Client: The target is a pyridoxamine 5'-phosphate oxidase N-terminal domain-containing protein from Eubacteriales: MAKITSEMREFVKREHCLVATADQDGCPNLAVKGSTMVIDEETLAFGELRSGKTYHNIIKNPLVLMVAANLYKRTGYRFLGEAKLITEGILADRFAEMFATMGNPHPLAVVQVKVKEIFDLRGKRLE

The starting nanobody is: EVQLVESGGGLVQAGGSLRLSCVASGITSSFFMMAWYRQPPGNERDWVATIQKDRTRYADSVKGRFTVSRDNAKNTLYLQMNSLEPEDTATYYCWDFERRIWGQGTLVTVSS

Predicted complex (target, then binder):
Amino acid sequence: MAKITSEMREFVKREHCLVATADQDGCPNLAVKGSTMVIDEETLAFGELRSGKTYHNIIKNPLVLMVAANLYKRTGYRFLGEAKLITEGILADRFAEMFATMGNPHPLAVVQVKVKEIFDLRGKRLE
Amino acid sequence: EVQLVESGGGLVQAGGSLRLSCVASGITSSFFMMAWYRQPPGNERDWVATIQKDRTRYADSVKGRFTVSRDNAKNTLYLQMNSLEPEDTATYYCWDFERRIWGQGTLVTVSS
Repeated sequence: MAKITSEMREFVKREHCLVATADQDGCPNLAVKGSTMVIDEETLAFGELRSGKTYHNIIKNPLVLMVAANLYKRTGYRFLGEAKLITEGILADRFAEMFATMGNPHPLAVVQVKVKEIFDLRGKRLE
Repeated sequence: EVQLVESGGGLVQAGGSLRLSCVASGITSSFFMMAWYRQPPGNERDWVATIQKDRTRYADSVKGRFTVSRDNAKNTLYLQMNSLEPEDTATYYCWDFERRIWGQGTLVTVSS
């Protein structure tokens, strides 16, 4: 079971995250998700504003790879996980509030990612 | 238990400045997303400013006069308030979006 450490949580708080998804044919998409946060020891989440490629890929293929990186320091983490779309409840309300105070529209969904494996930037397994 | 404690409020003349602090205790991780709100006497709590990572946003009424910042080593959020106006009179609260907790508030009174 992959565990998100305190160090990884702090890193995610400092750095912007990217999310890789793919459709059923393996066609990839990469997007920046600035609202990404660690919500517990096994889970990341981000808000999704639009019914775009990331959203539709997740519906068809829930495997995602999330990356937080500082390229100047050559440090970071890759989080391989399974995504779930959350449209109501406490987590959805939290993200809606956060988006509103930053001047963003109400998110279409919150993407909750249960982490399966964690790697460093070179692909070495950490968890 | 995590607590947020605001300080730095007081009485100030219009045109003056104050610096508010919000100190977190009992936390094991740094701030992610924090905001300042204010509640004028007899009114609802209004949003003032938000800071997340390297982004800040301000209510129109305080843009150019207020600056939100933070010191992660001290677990402290700041609000620098310049060119204060009587309409800025309120109790100021910090809010932690991640932990969903309020501070106790600090009163700012701006006299004419």

Where does it sit?

Consultant: Against a charged helix bearing target Glu10 and Lys13, loops around His16 and Gly34, and a helix carrying Arg94, Glu97, Met98, Thr101 and Met102. All structures and binding outcomes here are computed, not measured. Numbering is sequential along each chain, and substitutions are always in the binder.

Client: Binder Ser29 hydrogen-bonds to target Lys13, Arg57 to the Thr101 backbone, Phe97 lies against Met98, and Arg100 pairs with Glu97. Does S29L/R57V/F97M/R100W impair binding?

Consultant: Yes, predicted binding is severely impaired, with no reliable pose. Removing three polar contacts together may be too costly.

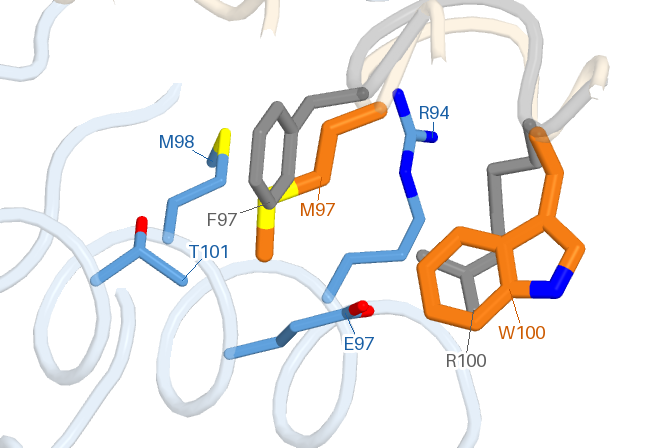
F97M/R100W near target Arg94, Glu97, Met98 and Thr101, with old side chains gray, new ones orange and the target blue. These views use one predicted model apiece and draw its polar contacts as dashes; only those that persist from model to model count as bonds in the text.

Client: Binder Met34 has no steady partner, Gln52 bonds to the target's Gly34 backbone, and Arg57 to that of Thr101. What is the expected effect of M34I/Q52Y/R57K?

Consultant: It is expected to diminish binding. Tyr52 bonds to target Gly34 and Ser35, but Lys57 only rests on Met102, and Ile34 has no steady contact. The cause is unclear.

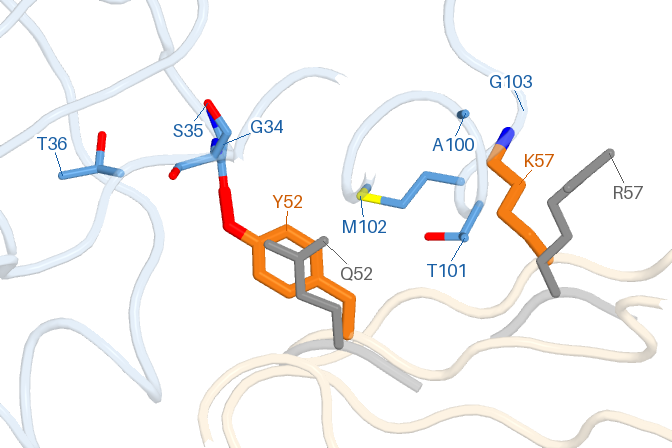
Q52Y/R57K near target Gly34, Ser35, Thr101 and Met102.

Client: Binder Phe32 lies against target Lys13 and Met37, and Asp54 grazes His16. Does F32H/D54A/R57T/R100Y, which also replaces both those arginines, hurt binding?

Consultant: Yes, badly, in the prediction, and no convincing complex forms. Histidine may be too polar beside the target's methionine.

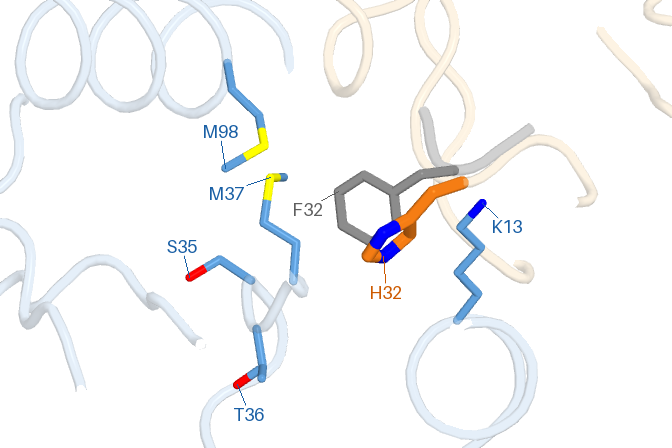
F32H near target Lys13, Met37 and Met98.

Client: Binder Met33, Arg55 and Arg57 all touch target Met102, while Gln52 bonds to Gly34. Is binding lost with M33V/Q52Y/R55M/R57K?

Consultant: No, predicted binding is gained, and this becomes the parent sequence. Val33 meets target Met98, Thr101 and Met102, Tyr52 covers Met102, Met55 lies on His16, and Lys57 bonds to Asn104. Q52Y/R57K also appeared in a weaker mutant, so the difference probably lies in Val33, Met55 or keeping binder Met34.

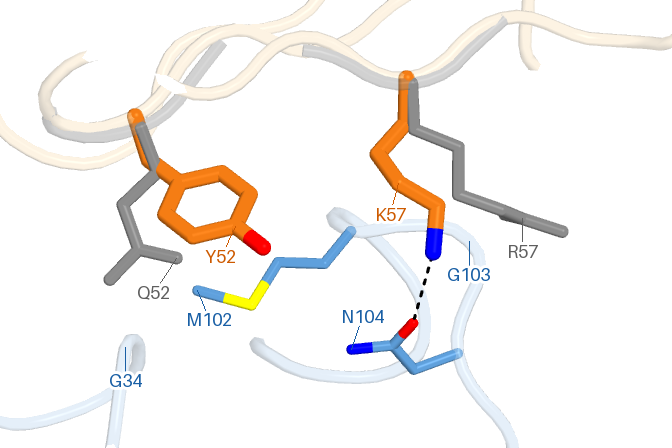
Q52Y/R57K near target Gly34, Met102 and Asn104.

Client: Binder Phe32 now also reaches target Met98, Ala35 grazes Thr101, Asp54 bonds to His16, and Arg99 sits near Lys13. Is F32Y/A35I/D54S/R99S tolerated without loss of affinity?

Consultant: No, predicted affinity falls sharply and the pose is uncertain. Added bulk at 32 or 35 may outweigh any relief of charge repulsion.

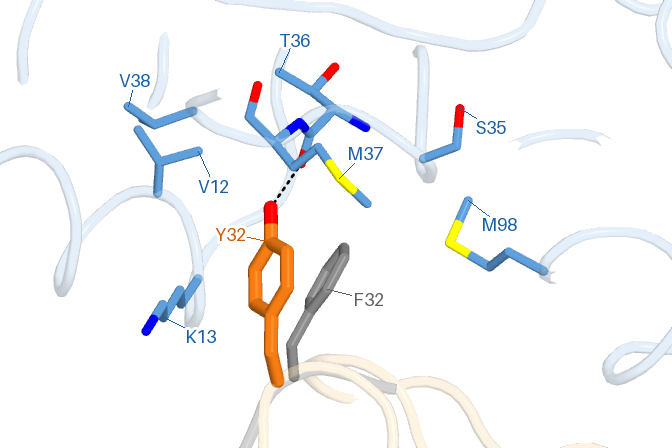
F32Y near target Lys13, Met37 and Met98.

Client: Binder Ser29 and Phe32 touch target Lys13, Tyr52 covers Met102, and Lys53 bonds to the backbone of Val12, Glu15, Gly34 and Thr36. Does S29R/F32K/Y52F/K53V impair binding?

Consultant: Yes, greatly, by prediction, leaving no dependable pose. Valine cannot supply lysine's hydrogen bonds, and the new positive charges may repel target Lys13.

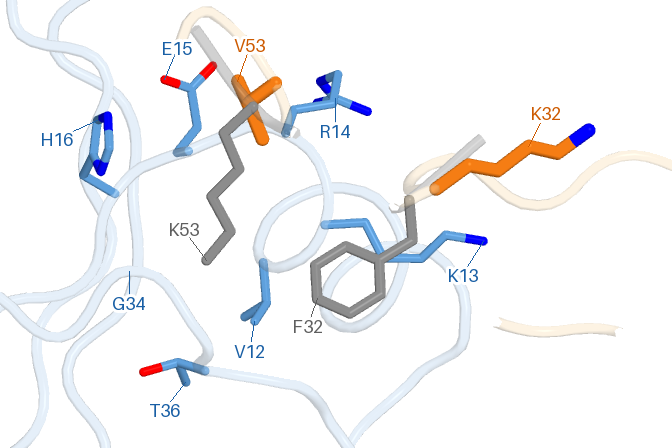
K53V/F32K near target Val12, Lys13, Glu15, Gly34 and Thr36.

Client: Binder Ser30 bonds to target Glu10, Glu98 pairs with Lys13, and Phe32 and Tyr52 cover methionines. What should S30Y/F32V/Y52D/E98W do?

Consultant: It is expected to diminish binding drastically, with no settled pose. Losing both a salt bridge and nonpolar cover could explain that.

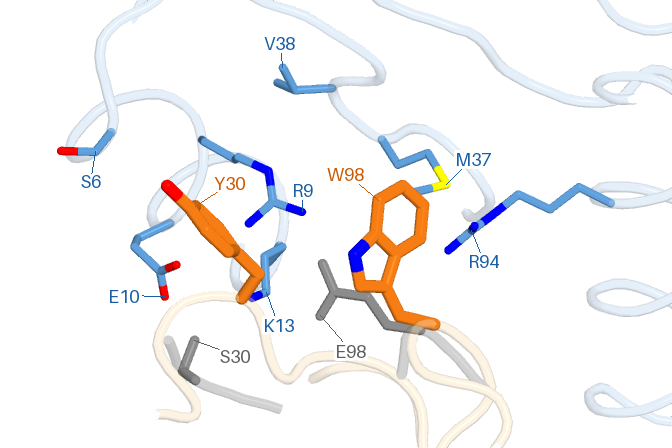
E98W/S30Y near target Arg9, Glu10, Lys13 and Arg94.

Client: Binder Ser30 holds target Glu10, Tyr52 touches Met102, and Arg100 pairs with Glu97. Does S30N/Y52R/R100F hurt binding?

Consultant: Yes, the modelled loss is large. Asn30 keeps serine's bonds, Arg52 reaches the target's Gly34 backbone, and Phe100 leans on Arg94. Binder Trp47 loses target Thr101 and Gly103, so the interface may have shifted unfavorably.

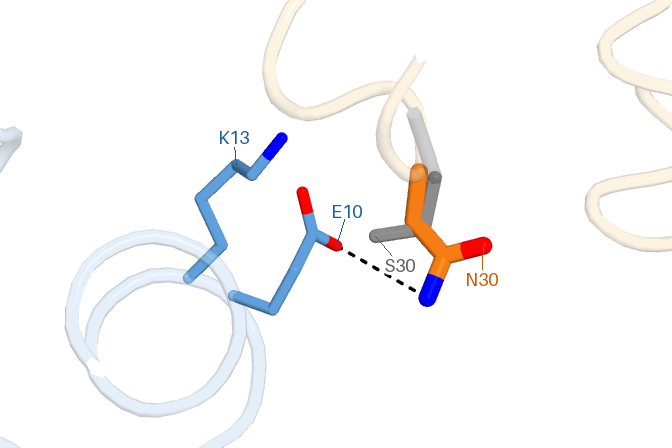
S30N near target Glu10 and Lys13.

Client: Binder Val33 sits against target Met98 and Met102, Lys53 bonds to backbone, and Asp54 to His16. Is binding lost with V33Q/K53H/D54L?

Consultant: Yes, predicted binding declines steeply, without a credible pose. Glutamine may suit the methionines poorly, and histidine lacks lysine's reach.

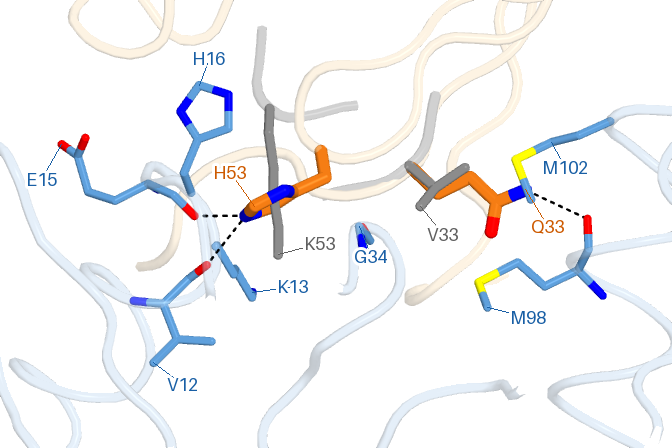
K53H/V33Q near target Glu15, Gly34, Met98 and Met102.

Client: Binder Tyr52 covers target Met102, Phe97 spans Arg94, Glu97 and Met98, and Arg99 neighbors Lys13. Is Y52H/F97V/R99K tolerated?

Consultant: No, much predicted affinity is lost. His52 bonds to target Gly34, Val97 touches Met98 and Thr101, and Lys99 still faces a like charge. Binder Trp47 loses its contacts, but little here explains so large a drop.

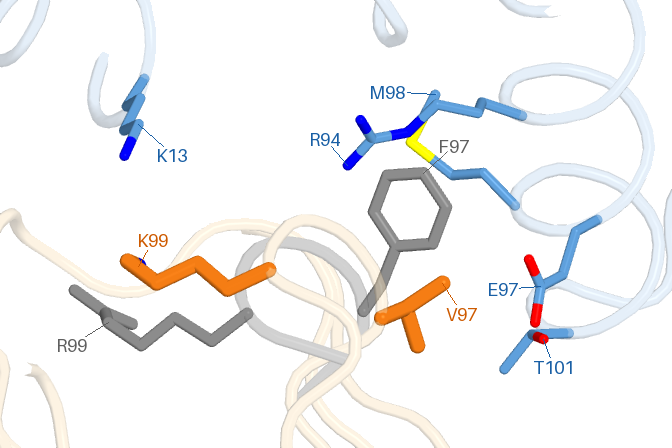
F97V/R99K near target Lys13, Met98 and Thr101.

Client: Binder Phe32 and Tyr52 cover the target's methionines, and Asp54 bonds to His16. Does F32S/Y52F/D54G impair binding?

Consultant: Yes, heavily, in the model, which cannot place the binder reliably. Serine and glycine presumably leave too little to touch the target.

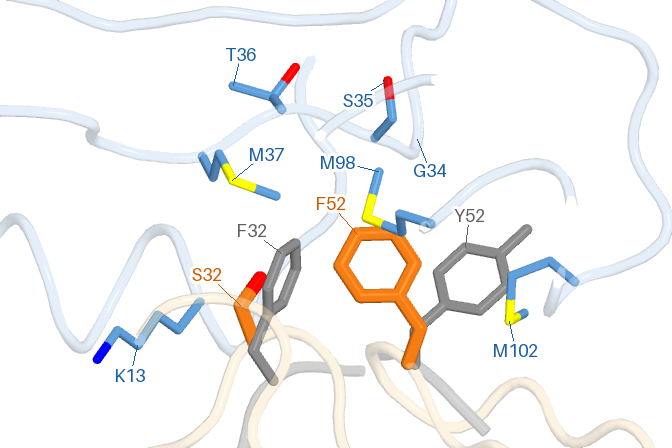
Y52F/F32S near target Lys13, Met37, Met98 and Met102.

Client: Binder Ser30 bonds to target Glu10, Lys53 to the backbone around Glu15 and Gly34, and Phe97 rests on Met98. What is expected of S30K/K53Y/F97W?

Consultant: It is expected to diminish binding. Trp97 adds bonds to target Arg94 and Glu97, but Lys30 keeps only its backbone bonds, and Tyr53 bonds only to Thr36. A ring probably cannot replace lysine's ammonium group among backbone carbonyls.

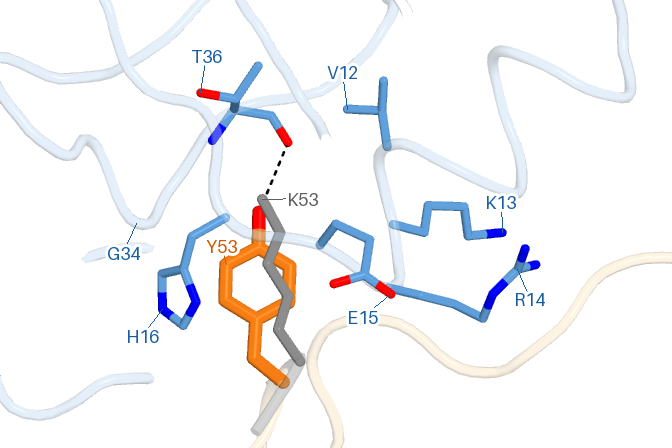
K53Y near target Val12, Glu15, Gly34 and Thr36.

Client: Binder Lys57 bonds to target Asn104, Phe97 lies along Arg94, Glu97 and Met98, and Arg100 pairs with Glu97 beside Arg94. Does K57R/F97A/R100I hurt binding?

Consultant: No, it is predicted to help, and this becomes the parent sequence. Arg57 bonds to the target's Met102 backbone, Ala97 meets Met98 and Thr101, Ile100 rests on Glu97, and binder Trp95 gains Thr101. Less bulk and less repulsion from Arg94 may improve the fit, though no substitution is isolated. Trp47 loses its contacts here too, so they seem dispensable.

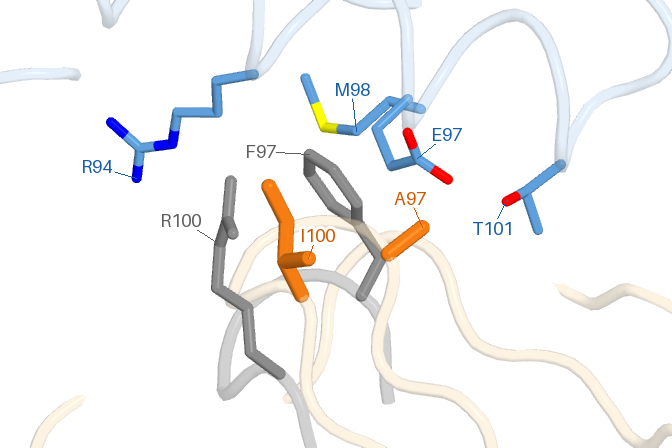
F97A/R100I near target Arg94, Glu97, Met98 and Thr101.

Client: Binder Ser29 bonds to target Lys13, while Tyr52 touches Met102, Met55 touches His16, and Ala97 touches Met98. Is binding lost with S29Y/Y52L/M55G/A97N?

Consultant: Yes, computed binding plunges and the placement is doubtful. Glycine gives up side-chain packing, and asparagine may be too polar beside target Met98.

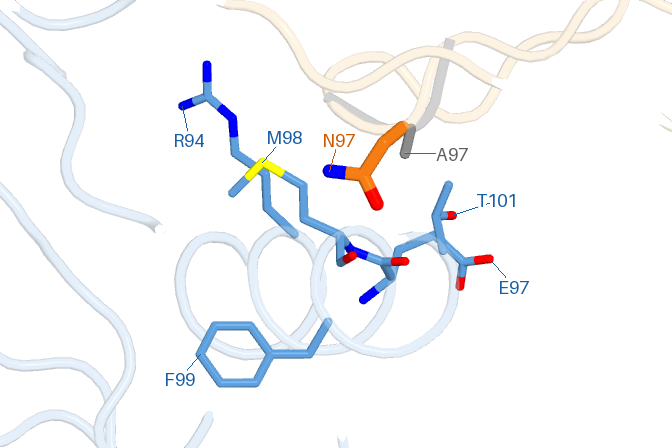
A97N near target Glu97, Met98 and Thr101.

Client: Binder Ser30 bonds to target Glu10, Thr50 to Thr101 and Lys53 to backbone, while Phe32 covers Met37. Is S30N/F32N/T50Q/K53S tolerated?

Consultant: No, predicted affinity collapses, with no trustworthy pose. Asn30 kept its bonds earlier, so losing the ring and the lysine seems a likelier cause.

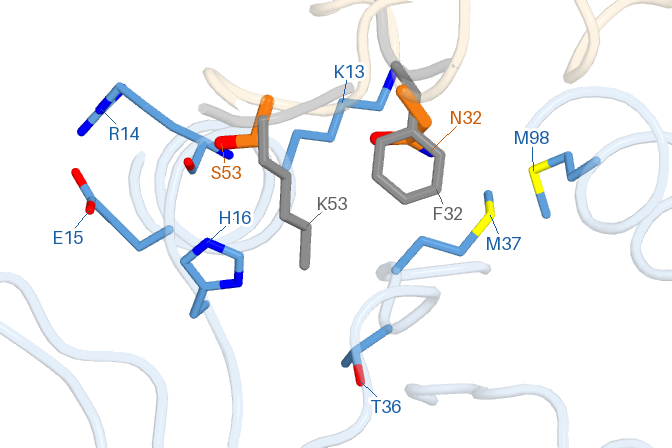
K53S/F32N near target Lys13, Glu15, Thr36 and Met37.

Client: Binder Ser30 holds target Glu10, and Tyr52 and Arg57 both engage Met102. Does S30I/Y52I/R57W impair binding?

Consultant: Yes, the predicted damage is severe, and no firm pose emerges. Isoleucine has no hydroxyl for target Glu10, and tryptophan may fit poorly.

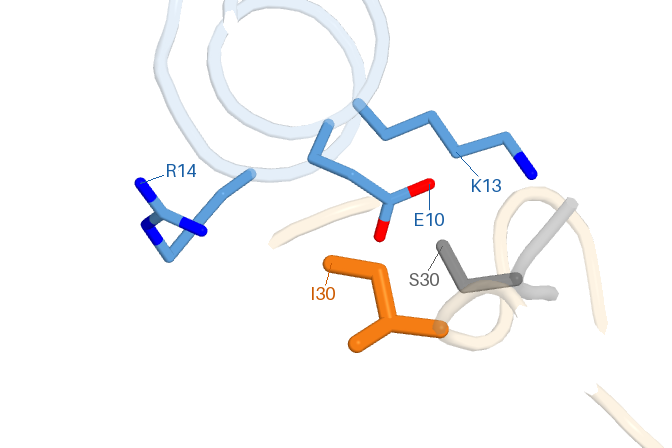
S30I near target Glu10, Lys13 and Arg14.

Client: Binder Ser30, Phe32 and Lys53 all contact target Lys13. What should S30Q/F32L/K53M do?

Consultant: It is expected to diminish binding greatly, leaving the pose unresolved. Methionine approximates lysine's shape without its hydrogen bonds, again suggesting the charged tip matters.

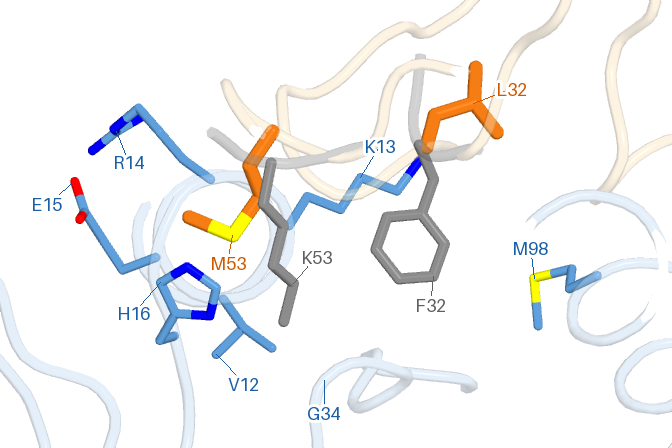
K53M/F32L near target Lys13, Glu15, Gly34 and Met98.

Client: Binder Ser30 bonds to target Glu10, Ala97 touches Met98, and Glu98 bridges Lys13 and Arg94. Does S30D/A97D/E98D hurt binding?

Consultant: Yes, the prediction is much poorer, with no clear pose. The aspartates at 30 and 97 may repel target Glu10 and Glu97, while Asp98 may fall short of its partners.

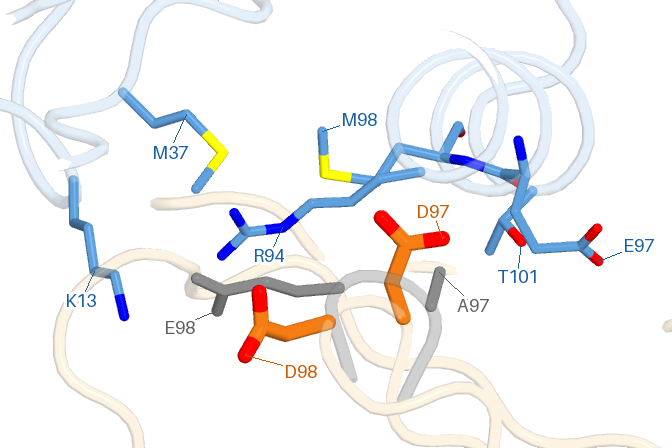
A97D/E98D near target Lys13, Arg94, Glu97 and Met98.

Client: Binder Phe32 lies among target Lys13, Ser35, Met37 and Met98, Arg57 bonds to Met102, and Ile100 touches Glu97. Is binding lost with F32N/R57Y/I100F?

Consultant: Yes, predicted binding drops markedly, and the complex is ill-defined. Asparagine probably cannot fill the ring's space.

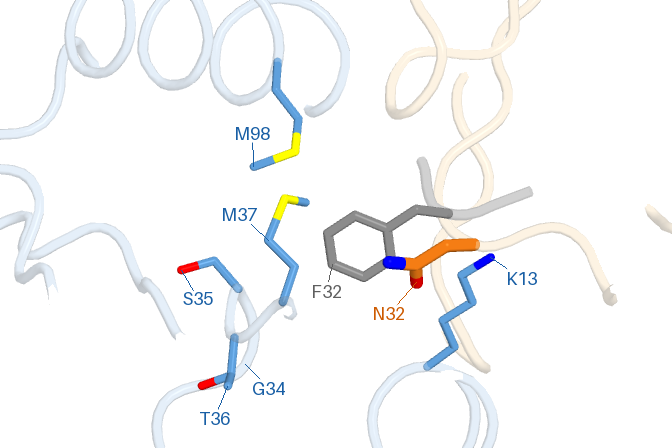
F32N near target Lys13, Ser35, Met37 and Met98.

Client: Which design is best overall?

Consultant: The one carrying M33V/Q52Y/R55M/F97A/R100I, with Arg57 restored. Its modelled interface is confident, and its predicted binding is far better than the start's: EVQLVESGGGLVQAGGSLRLSCVASGITSSFFVMAWYRQPPGNERDWVATIYKDMTRYADSVKGRFTVSRDNAKNTLYLQMNSLEPEDTATYYCWDAERIIWGQGTLVTVSS

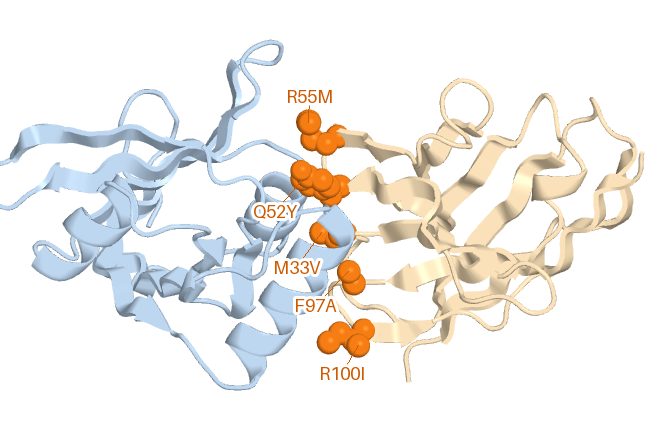
The final complex, target pale blue and binder pale orange, with side chains that differ from the start as orange spheres.

Client: What does this target want from a binder?

Consultant: The predictions favor a ring at binder position 32, specifically phenylalanine, against target Lys13, Met37 and Met98. They favor Lys53 among the target's backbone carbonyls, Glu98 between Lys13 and Arg94, and small polar Ser29 and Ser30 by Lys13 and Glu10. Compact Val33 and Ala97, together with Tyr52, suit the target's Met98, Thr101 and Met102 patch. Asp54 and Met55 meet target His16, Arg57 bonds to the Met102 backbone, and uncharged Ile100 avoids repelling Arg94.

They disfavor replacing Phe32 or Lys53, putting polar groups against the methionines, placing acids beside the target's glutamates, and using aromatics at 100. Every mutant changes several residues, so each preference remains an inference.